Scientist: The target is a baseplate protein from Pseudomonadota, possibly just one domain of it. Where does our nanobody sit?

Colleague: On a mostly helical surface with one loop residue. The structures are predictions, and every statement about binding comes from scoring their interfaces, not from measurement.

Scientist: The target sequence is: MILKLTIDDQTYDIDVPAQMMQEARAFYAKMDSDMDRGWQMSRYWVEKPDQYQRCQIVADRILGAMHTENRNMVALMSGYILSRVEHVQEIVVDTSGDITLTEIVA

The starting nanobody, numbered sequentially rather than by an antibody scheme, is: QLQLVESGGGLVQAGGSLRLSCTASGFTILMGWFRQGPGKEREFVASIYTIGGDTNYADSVKGRFTISRDNAKNTLYLQMNSLKSEDTAVYYCAATDYYDDGDVSDPNAYDYWGKGTRVTVSS

Modelled complex:
Amino acid sequence: MILKLTIDDQTYDIDVPAQMMQEARAFYAKMDSDMDRGWQMSRYWVEKPDQYQRCQIVADRILGAMHTENRNMVALMSGYILSRVEHVQEIVVDTSGDITLTEIVA
Amino acid sequence: QLQLVESGGGLVQAGGSLRLSCTASGFTILMGWFRQGPGKEREFVASIYTIGGDTNYADSVKGRFTISRDNAKNTLYLQMNSLKSEDTAVYYCAATDYYDDGDVSDPNAYDYWGKGTRVTVSS
């Protein structure tokens, strides 16, 4: 499956193998469990992020993994968004320091 | 808490081979091997992701060591070939079950550590 990311006016297509998404089901559930306990979203404490907010959190993780050239984590984190959001068209990733500005276009 | 138990250390002659094992008591997302030689700081050896299977190796062991994982057994392996006296160290298994976008060669990327298994390479 492909996740489209836009970062600083550049578009990236991230290919996530279907087998990786299947193997990651337990890990994605653990990610949700971690976020259930509350998350600091830039300057906002969010007690239990909703699905849109969780995709914003994960999109920031993808950005970080791209900066460190960690292809495994880029694909793994992108698979989370693809598994949770039906027909996601694009993620417009915020780079200004406020992850609540990231857009999930579905 | 996640527990890691290493095995397979021992005495081996230079040029020989040894296989280390590490069994994890629960889910991991990243596992690795570190080592500490006499009078030296702990150094990264190799790592592997549980999902995706990407590996990383320290330059000093590339081509000689192979990291692998049996996901059904929650067991990490390190196959060490062409051993040298400078490979003499206590080898530590390390793991995390938490997302980390940091450097896999940094010990701070790993939350859980085994007690270590000693490898001695004689000349």

Binder Tyr49 hydrogen-bonds to target Asn70 and rests against Asn72 and Met73. What does Tyr49→Asn do?

Colleague: It underperforms in silico, and no reliable pose emerges. Asparagine probably cannot reach as far as the ring and its hydroxyl.

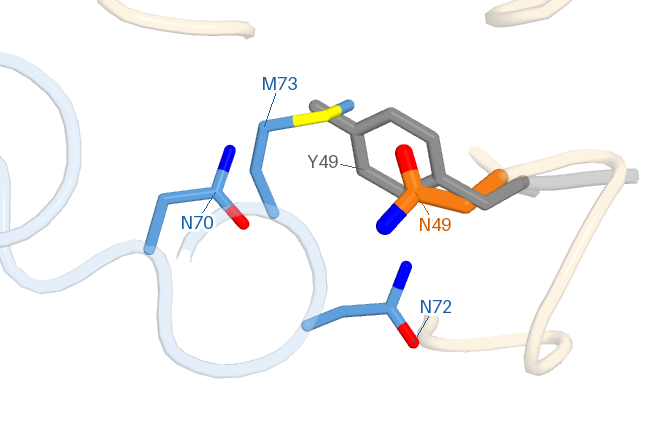
Tyr49→Asn is shown with the old side chain gray, the new one orange, and target Asn70, Asn72 and Met73 blue. These views use one predicted model apiece and draw its polar contacts as dashes; the description keeps to bonds found in a majority of the models.

Scientist: Binder Asp97 lies against target Lys30 and forms a backbone hydrogen bond with it. What about Asp97→Trp?

Colleague: That is predicted to diminish binding sharply. The placement becomes uncertain, perhaps because a bulky ring suits the lysine's surroundings less than a small acid does.

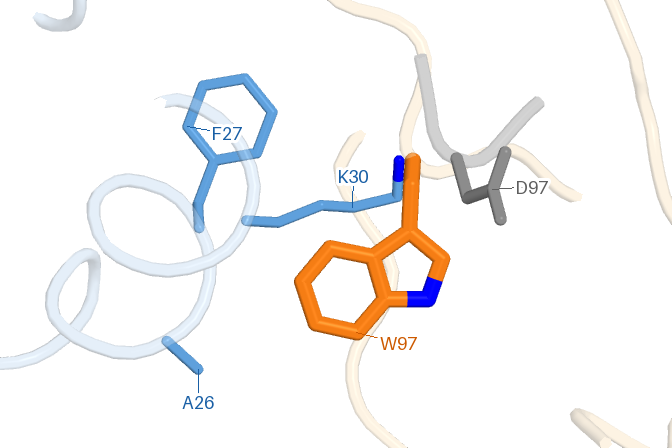
Asp97→Trp appears with target Ala26, Phe27 and Lys30.

Scientist: And Asp97→Lys, at that same contact?

Colleague: It also underperforms badly in silico, without a dependable pose. Lys30 may repel it, though losing the acid could explain both results.

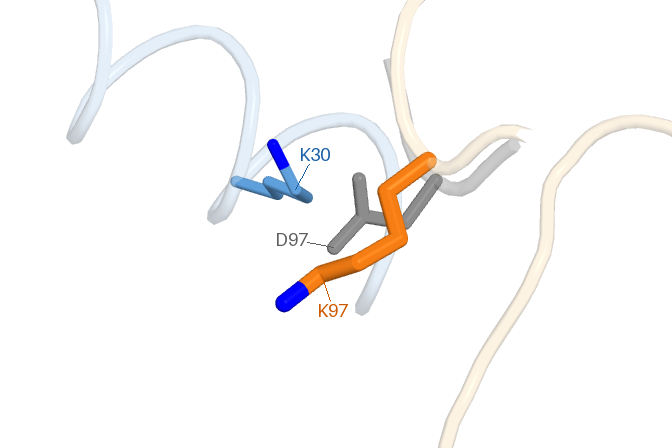
Asp97→Lys is overlaid on the earlier pose beside target Lys30.

Scientist: Suppose we pair Tyr49→Thr, at the Asn70 contact, with Tyr99→Gln. Binder Tyr99 hydrogen-bonds to target Arg61's backbone and touches Arg61, Met73 and Met77.

Colleague: Predicted binding is greatly diminished, and the complex has no convincing arrangement. Removing two rings probably costs packing, but their shares cannot be separated.

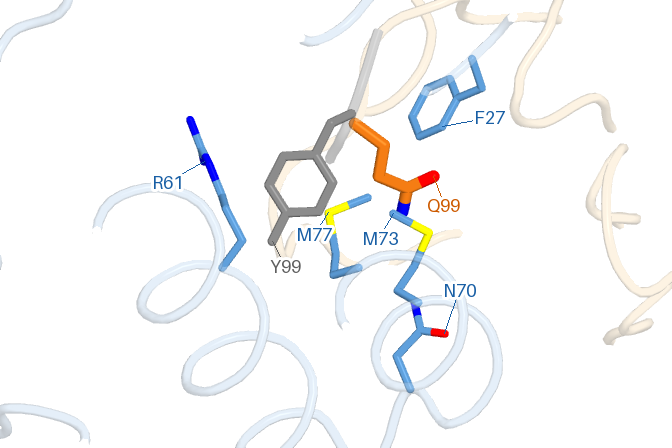
Tyr99→Gln is overlaid on the earlier pose among target Phe27, Arg61, Asn70, Met73 and Met77.

Scientist: Binder Tyr98 only grazes target Lys30, Asp34, Trp39 and Arg61. How does Tyr98→Lys fare?

Colleague: It outperforms the start in silico and becomes the working design. Lys98 makes no lasting target contact, but binder Asp100 gains a salt bridge to Arg61, and binder Asp101 a hydrogen bond to Ala65's backbone. The benefit may come from the loop settling differently.

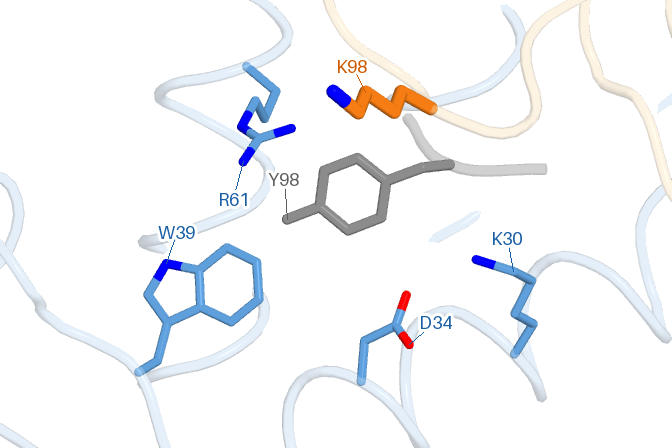
Tyr98→Lys is drawn with target Lys30, Asp34, Trp39 and Arg61.

Scientist: What about Tyr49→Phe, removing the hydroxyl from the tyrosine that bonds to target Asn70?

Colleague: This variant underperforms the working design in silico. Phe49 keeps only the Asn72 contact, while binder Asp54 loses its backbone hydrogen bond to Asn72 and Asp100 its salt bridge. The hydroxyl seems to help position the wider interface.

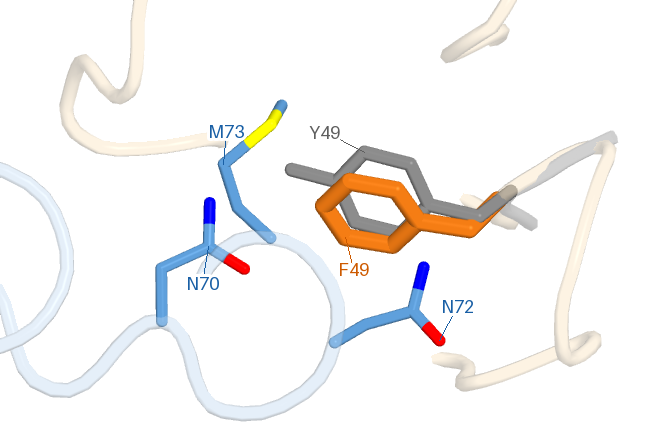
Tyr49→Phe appears beside target Asn70, Asn72 and Met73.

Scientist: Binder Gly53 just brushes target Asn72. What happens with Gly53→Gln?

Colleague: It is predicted to diminish binding. Glutamine hardly engages Asn72 either, those same Asp54 and Asp100 bonds disappear, and binder Tyr99 leaves target Met73. A side chain here may disturb the loop's shape.

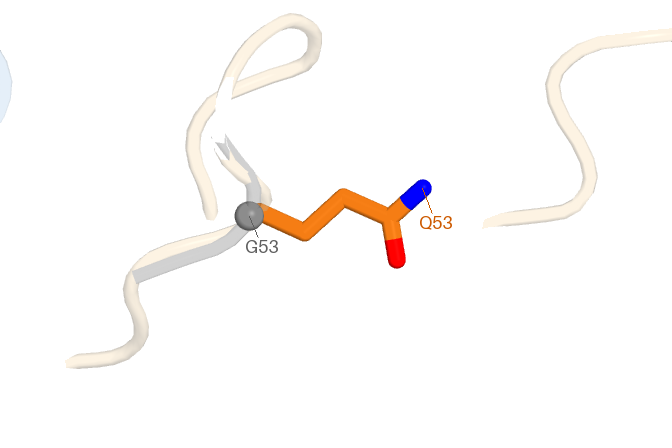
Gly53→Gln is shown with no target residue near enough to draw.

Scientist: Binder Asp100 pairs with target Arg61, and binder Gly102 skims Asn70. What of Asp100→Gly with Gly102→Pro?

Colleague: Together they underperform heavily in silico. Gly100 only grazes Arg61 and Met73, and Pro102 has no stable partner. Binder Asp101 gains hydrogen bonds to target Thr68 and Asn70, but binder Ile29, Asp54 and Tyr99 each lose an interaction. Either mutation could be reshaping the backbone.

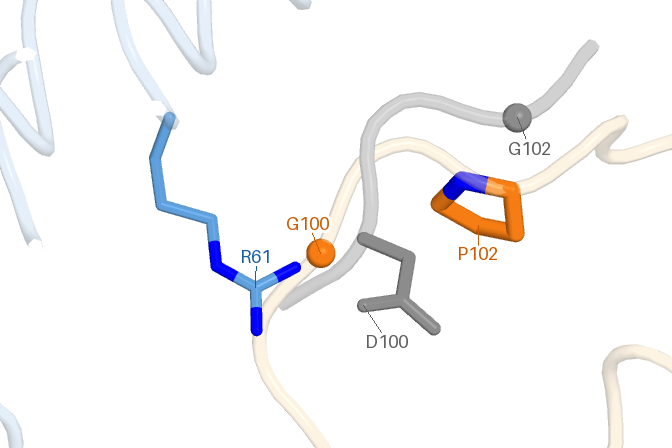
Asp100→Gly and Gly102→Pro are drawn with target Arg61.

Scientist: Binder Ile51 nestles against target Ala24, Phe27 and Leu76, with a backbone hydrogen bond to Asn72. How does Ile51→Leu compare?

Colleague: The prediction is greatly diminished binding, with no trustworthy pose. Both residues are hydrophobic and the same size, so this patch probably prefers isoleucine's branching.

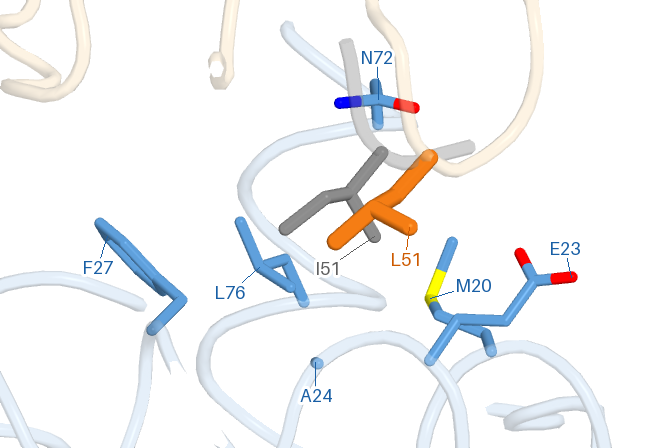
Ile51→Leu sits among target Met20, Glu23, Ala24, Phe27, Asn72 and Leu76.

Scientist: And Tyr49→His, where the tyrosine meets target Asn70, Asn72 and Met73?

Colleague: In silico, it underperforms by a wide margin. Histidine merely brushes Asn72, the binder's Asp54 and Asp100 bonds go, and its Tyr99 loses contact with target Met31. The smaller polar ring apparently lacks tyrosine's reach.

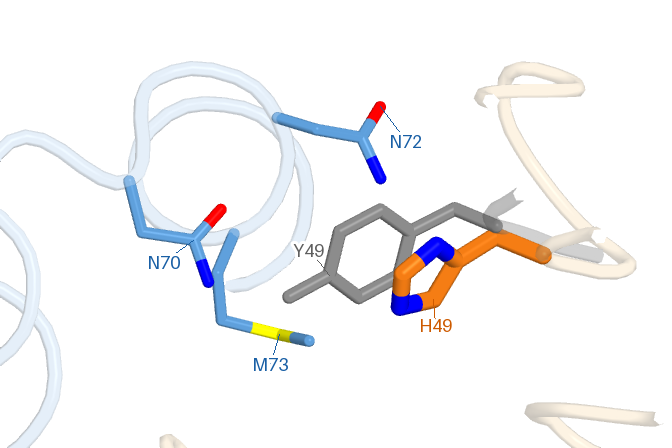
Tyr49→His is shown with target Asn70, Asn72 and Met73.

Scientist: Binder Asp54 leans on target Asn72 and makes that backbone hydrogen bond. What does Asp54→Ser do?

Colleague: Predicted binding is essentially unchanged, so the working design keeps aspartate. Serine preserves both interactions, plausibly because neither needs a charge.

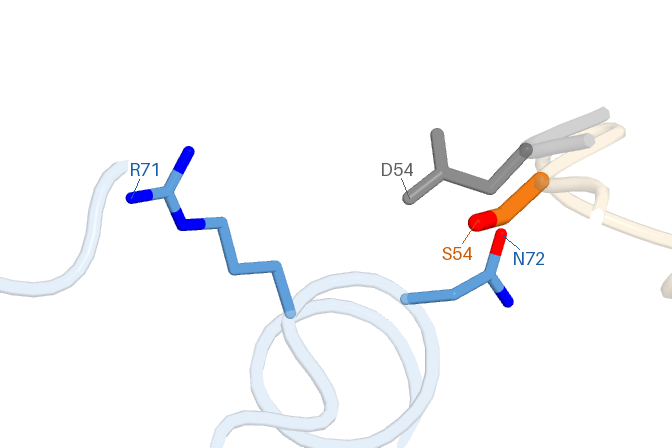
Asp54→Ser appears beside target Arg71 and Asn72.

Scientist: Binder Gly52 lightly touches target Met20, Glu23 and Asn72. What about Gly52→Leu?

Colleague: That mutation is predicted to diminish binding severely. No clear pose remains; leucine may lack room, or the loop may need glycine's flexibility.

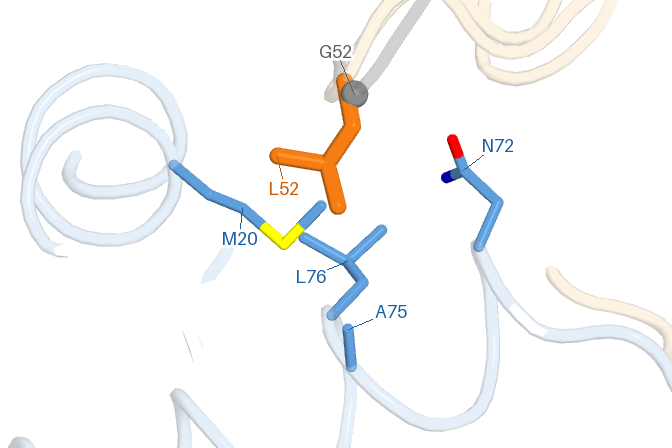
Gly52→Leu is overlaid on the earlier pose near target Met20, Asn72, Ala75 and Leu76.

Scientist: Suppose Asp54→Ser, at target Asn72, comes with Asp100→Tyr, at the salt bridge to target Arg61.

Colleague: The pair outperforms the working design in silico, and both join Lys98. Ser54 keeps its contacts, while Tyr100 only skims Asn70 and Met73. Binder Tyr99 regains its hydrogen bond to Arg61's backbone but leaves target Phe27 and Met31. Binder Asp101 trades contact with Gly64 for Met73 and a backbone hydrogen bond to Asn70. Since serine alone is neutral, Tyr100 probably helps rearrange the loop, perhaps in concert with it.

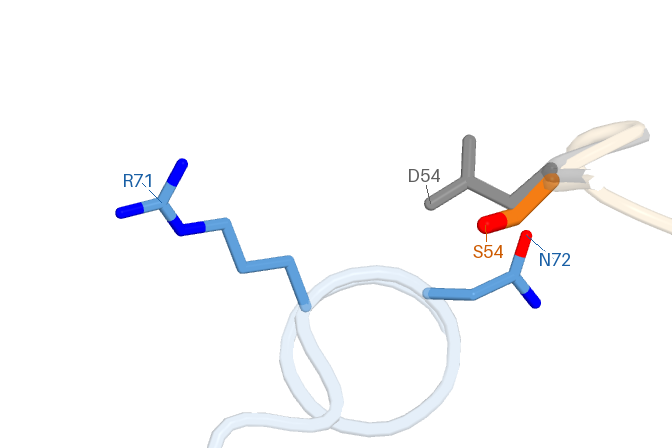
The Asp54→Ser mutation is drawn with target Arg71 and Asn72.

Scientist: With binder Ser54 now against target Asn72, how does Ser54→Arg fare?

Colleague: It underperforms dramatically in silico. Arginine keeps the Asn72 contacts but lies against target Arg71, suggesting repulsion between positive charges. Binder Tyr49 and Asp101 both leave Met73, and Asp101 returns to Gly64 while losing its Asn70 bond.

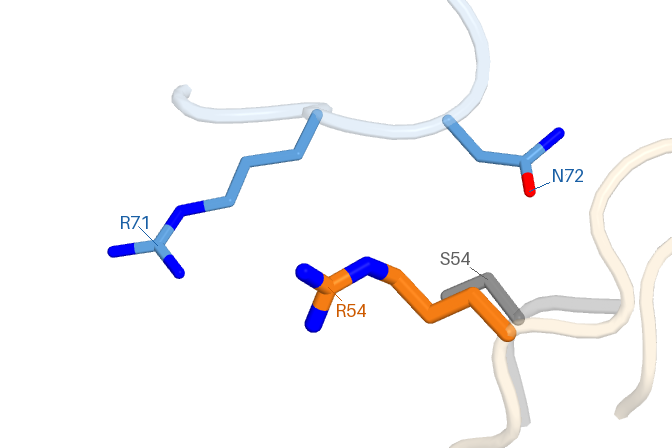
Ser54→Arg is shown beside target Arg71 and Asn72.

Scientist: Binder Ile29 rests on target Phe27. What does Ile29→Val do?

Colleague: It is predicted to boost binding and enters the working design. Valine touches the same ring, so the contacts don't explain the gain.

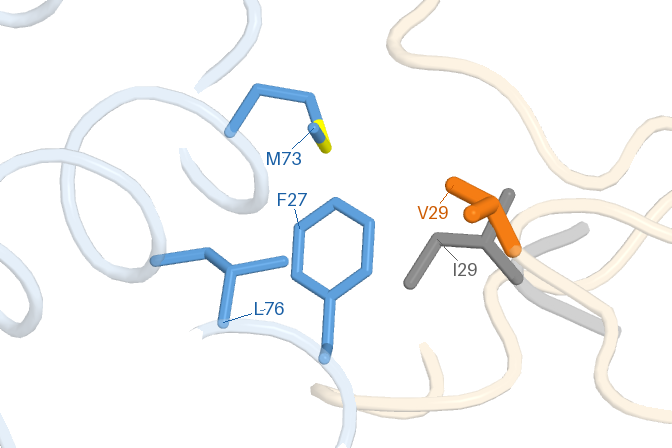
Ile29→Val appears with target Phe27, Met73 and Leu76.

Scientist: What about Tyr99→Phe, where the tyrosine bonds to target Arg61's backbone and lies against Arg61, Met73 and Met77?

Colleague: Modelled binding diminishes steeply. Phenylalanine retains the packing but loses the hydrogen bond, which points to the hydroxyl as an anchor.

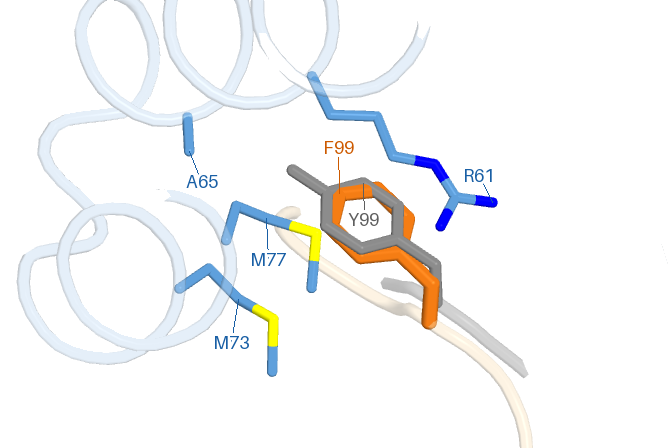
Tyr99→Phe sits among target Arg61, Ala65, Met73 and Met77.

Scientist: And Ser54→Asp, putting the original residue back against target Asn72?

Colleague: The reversal underperforms in silico, so serine stays. The contacts are unchanged and offer no explanation. Given the earlier tie, the preference seems to depend on the other mutations present.

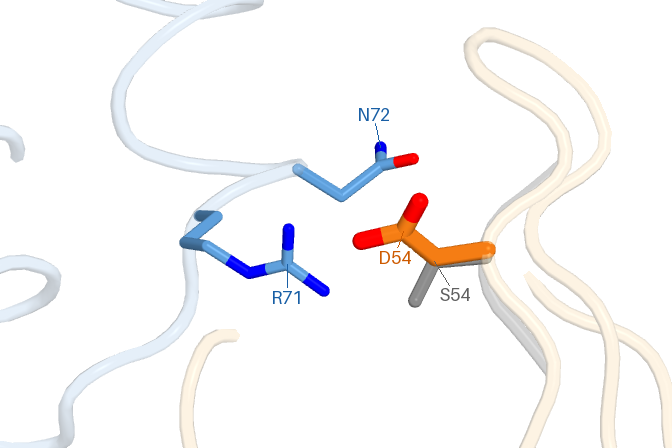
Ser54→Asp is drawn beside target Arg71 and Asn72.

Scientist: Which variant ranks highest overall?

Colleague: The one carrying Ile29→Val, Asp54→Ser, Tyr98→Lys and Asp100→Tyr. It far outperforms the start in silico, with moderate confidence in its predicted interface.

Its sequence is: QLQLVESGGGLVQAGGSLRLSCTASGFTVLMGWFRQGPGKEREFVASIYTIGGSTNYADSVKGRFTISRDNAKNTLYLQMNSLKSEDTAVYYCAATDKYYDGDVSDPNAYDYWGKGTRVTVSS

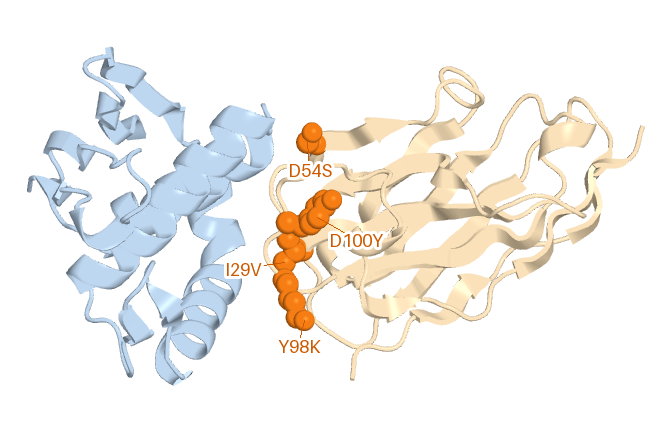
The final complex shows the target in pale blue, the binder in pale orange, and side chains that differ from the start as orange spheres.

Scientist: So what does this target want from a binder?

Colleague: The predictions favor tyrosines at binder positions 49 and 99, with rings against target Met73 and hydrogen bonds to Asn70 and the Arg61 backbone, respectively. They favor hydrophobic cover for target Phe27 from the binder's own Phe27, Val29 and Ile51. Binder Asp97 suits target Lys30, a small neutral Ser54 suits Asn72, and binder Asp101 bonds with Ala65, Thr68 and Asn70. The binder's Lys98 and Tyr100 appear to help indirectly.

They disfavor removing either anchoring hydroxyl, leucine at 51, larger residues in place of glycines 52 and 53, tryptophan at 97, glycine at 100 paired with proline at 102, and positive charge at 97 or 54, facing target Lys30 or Arg71.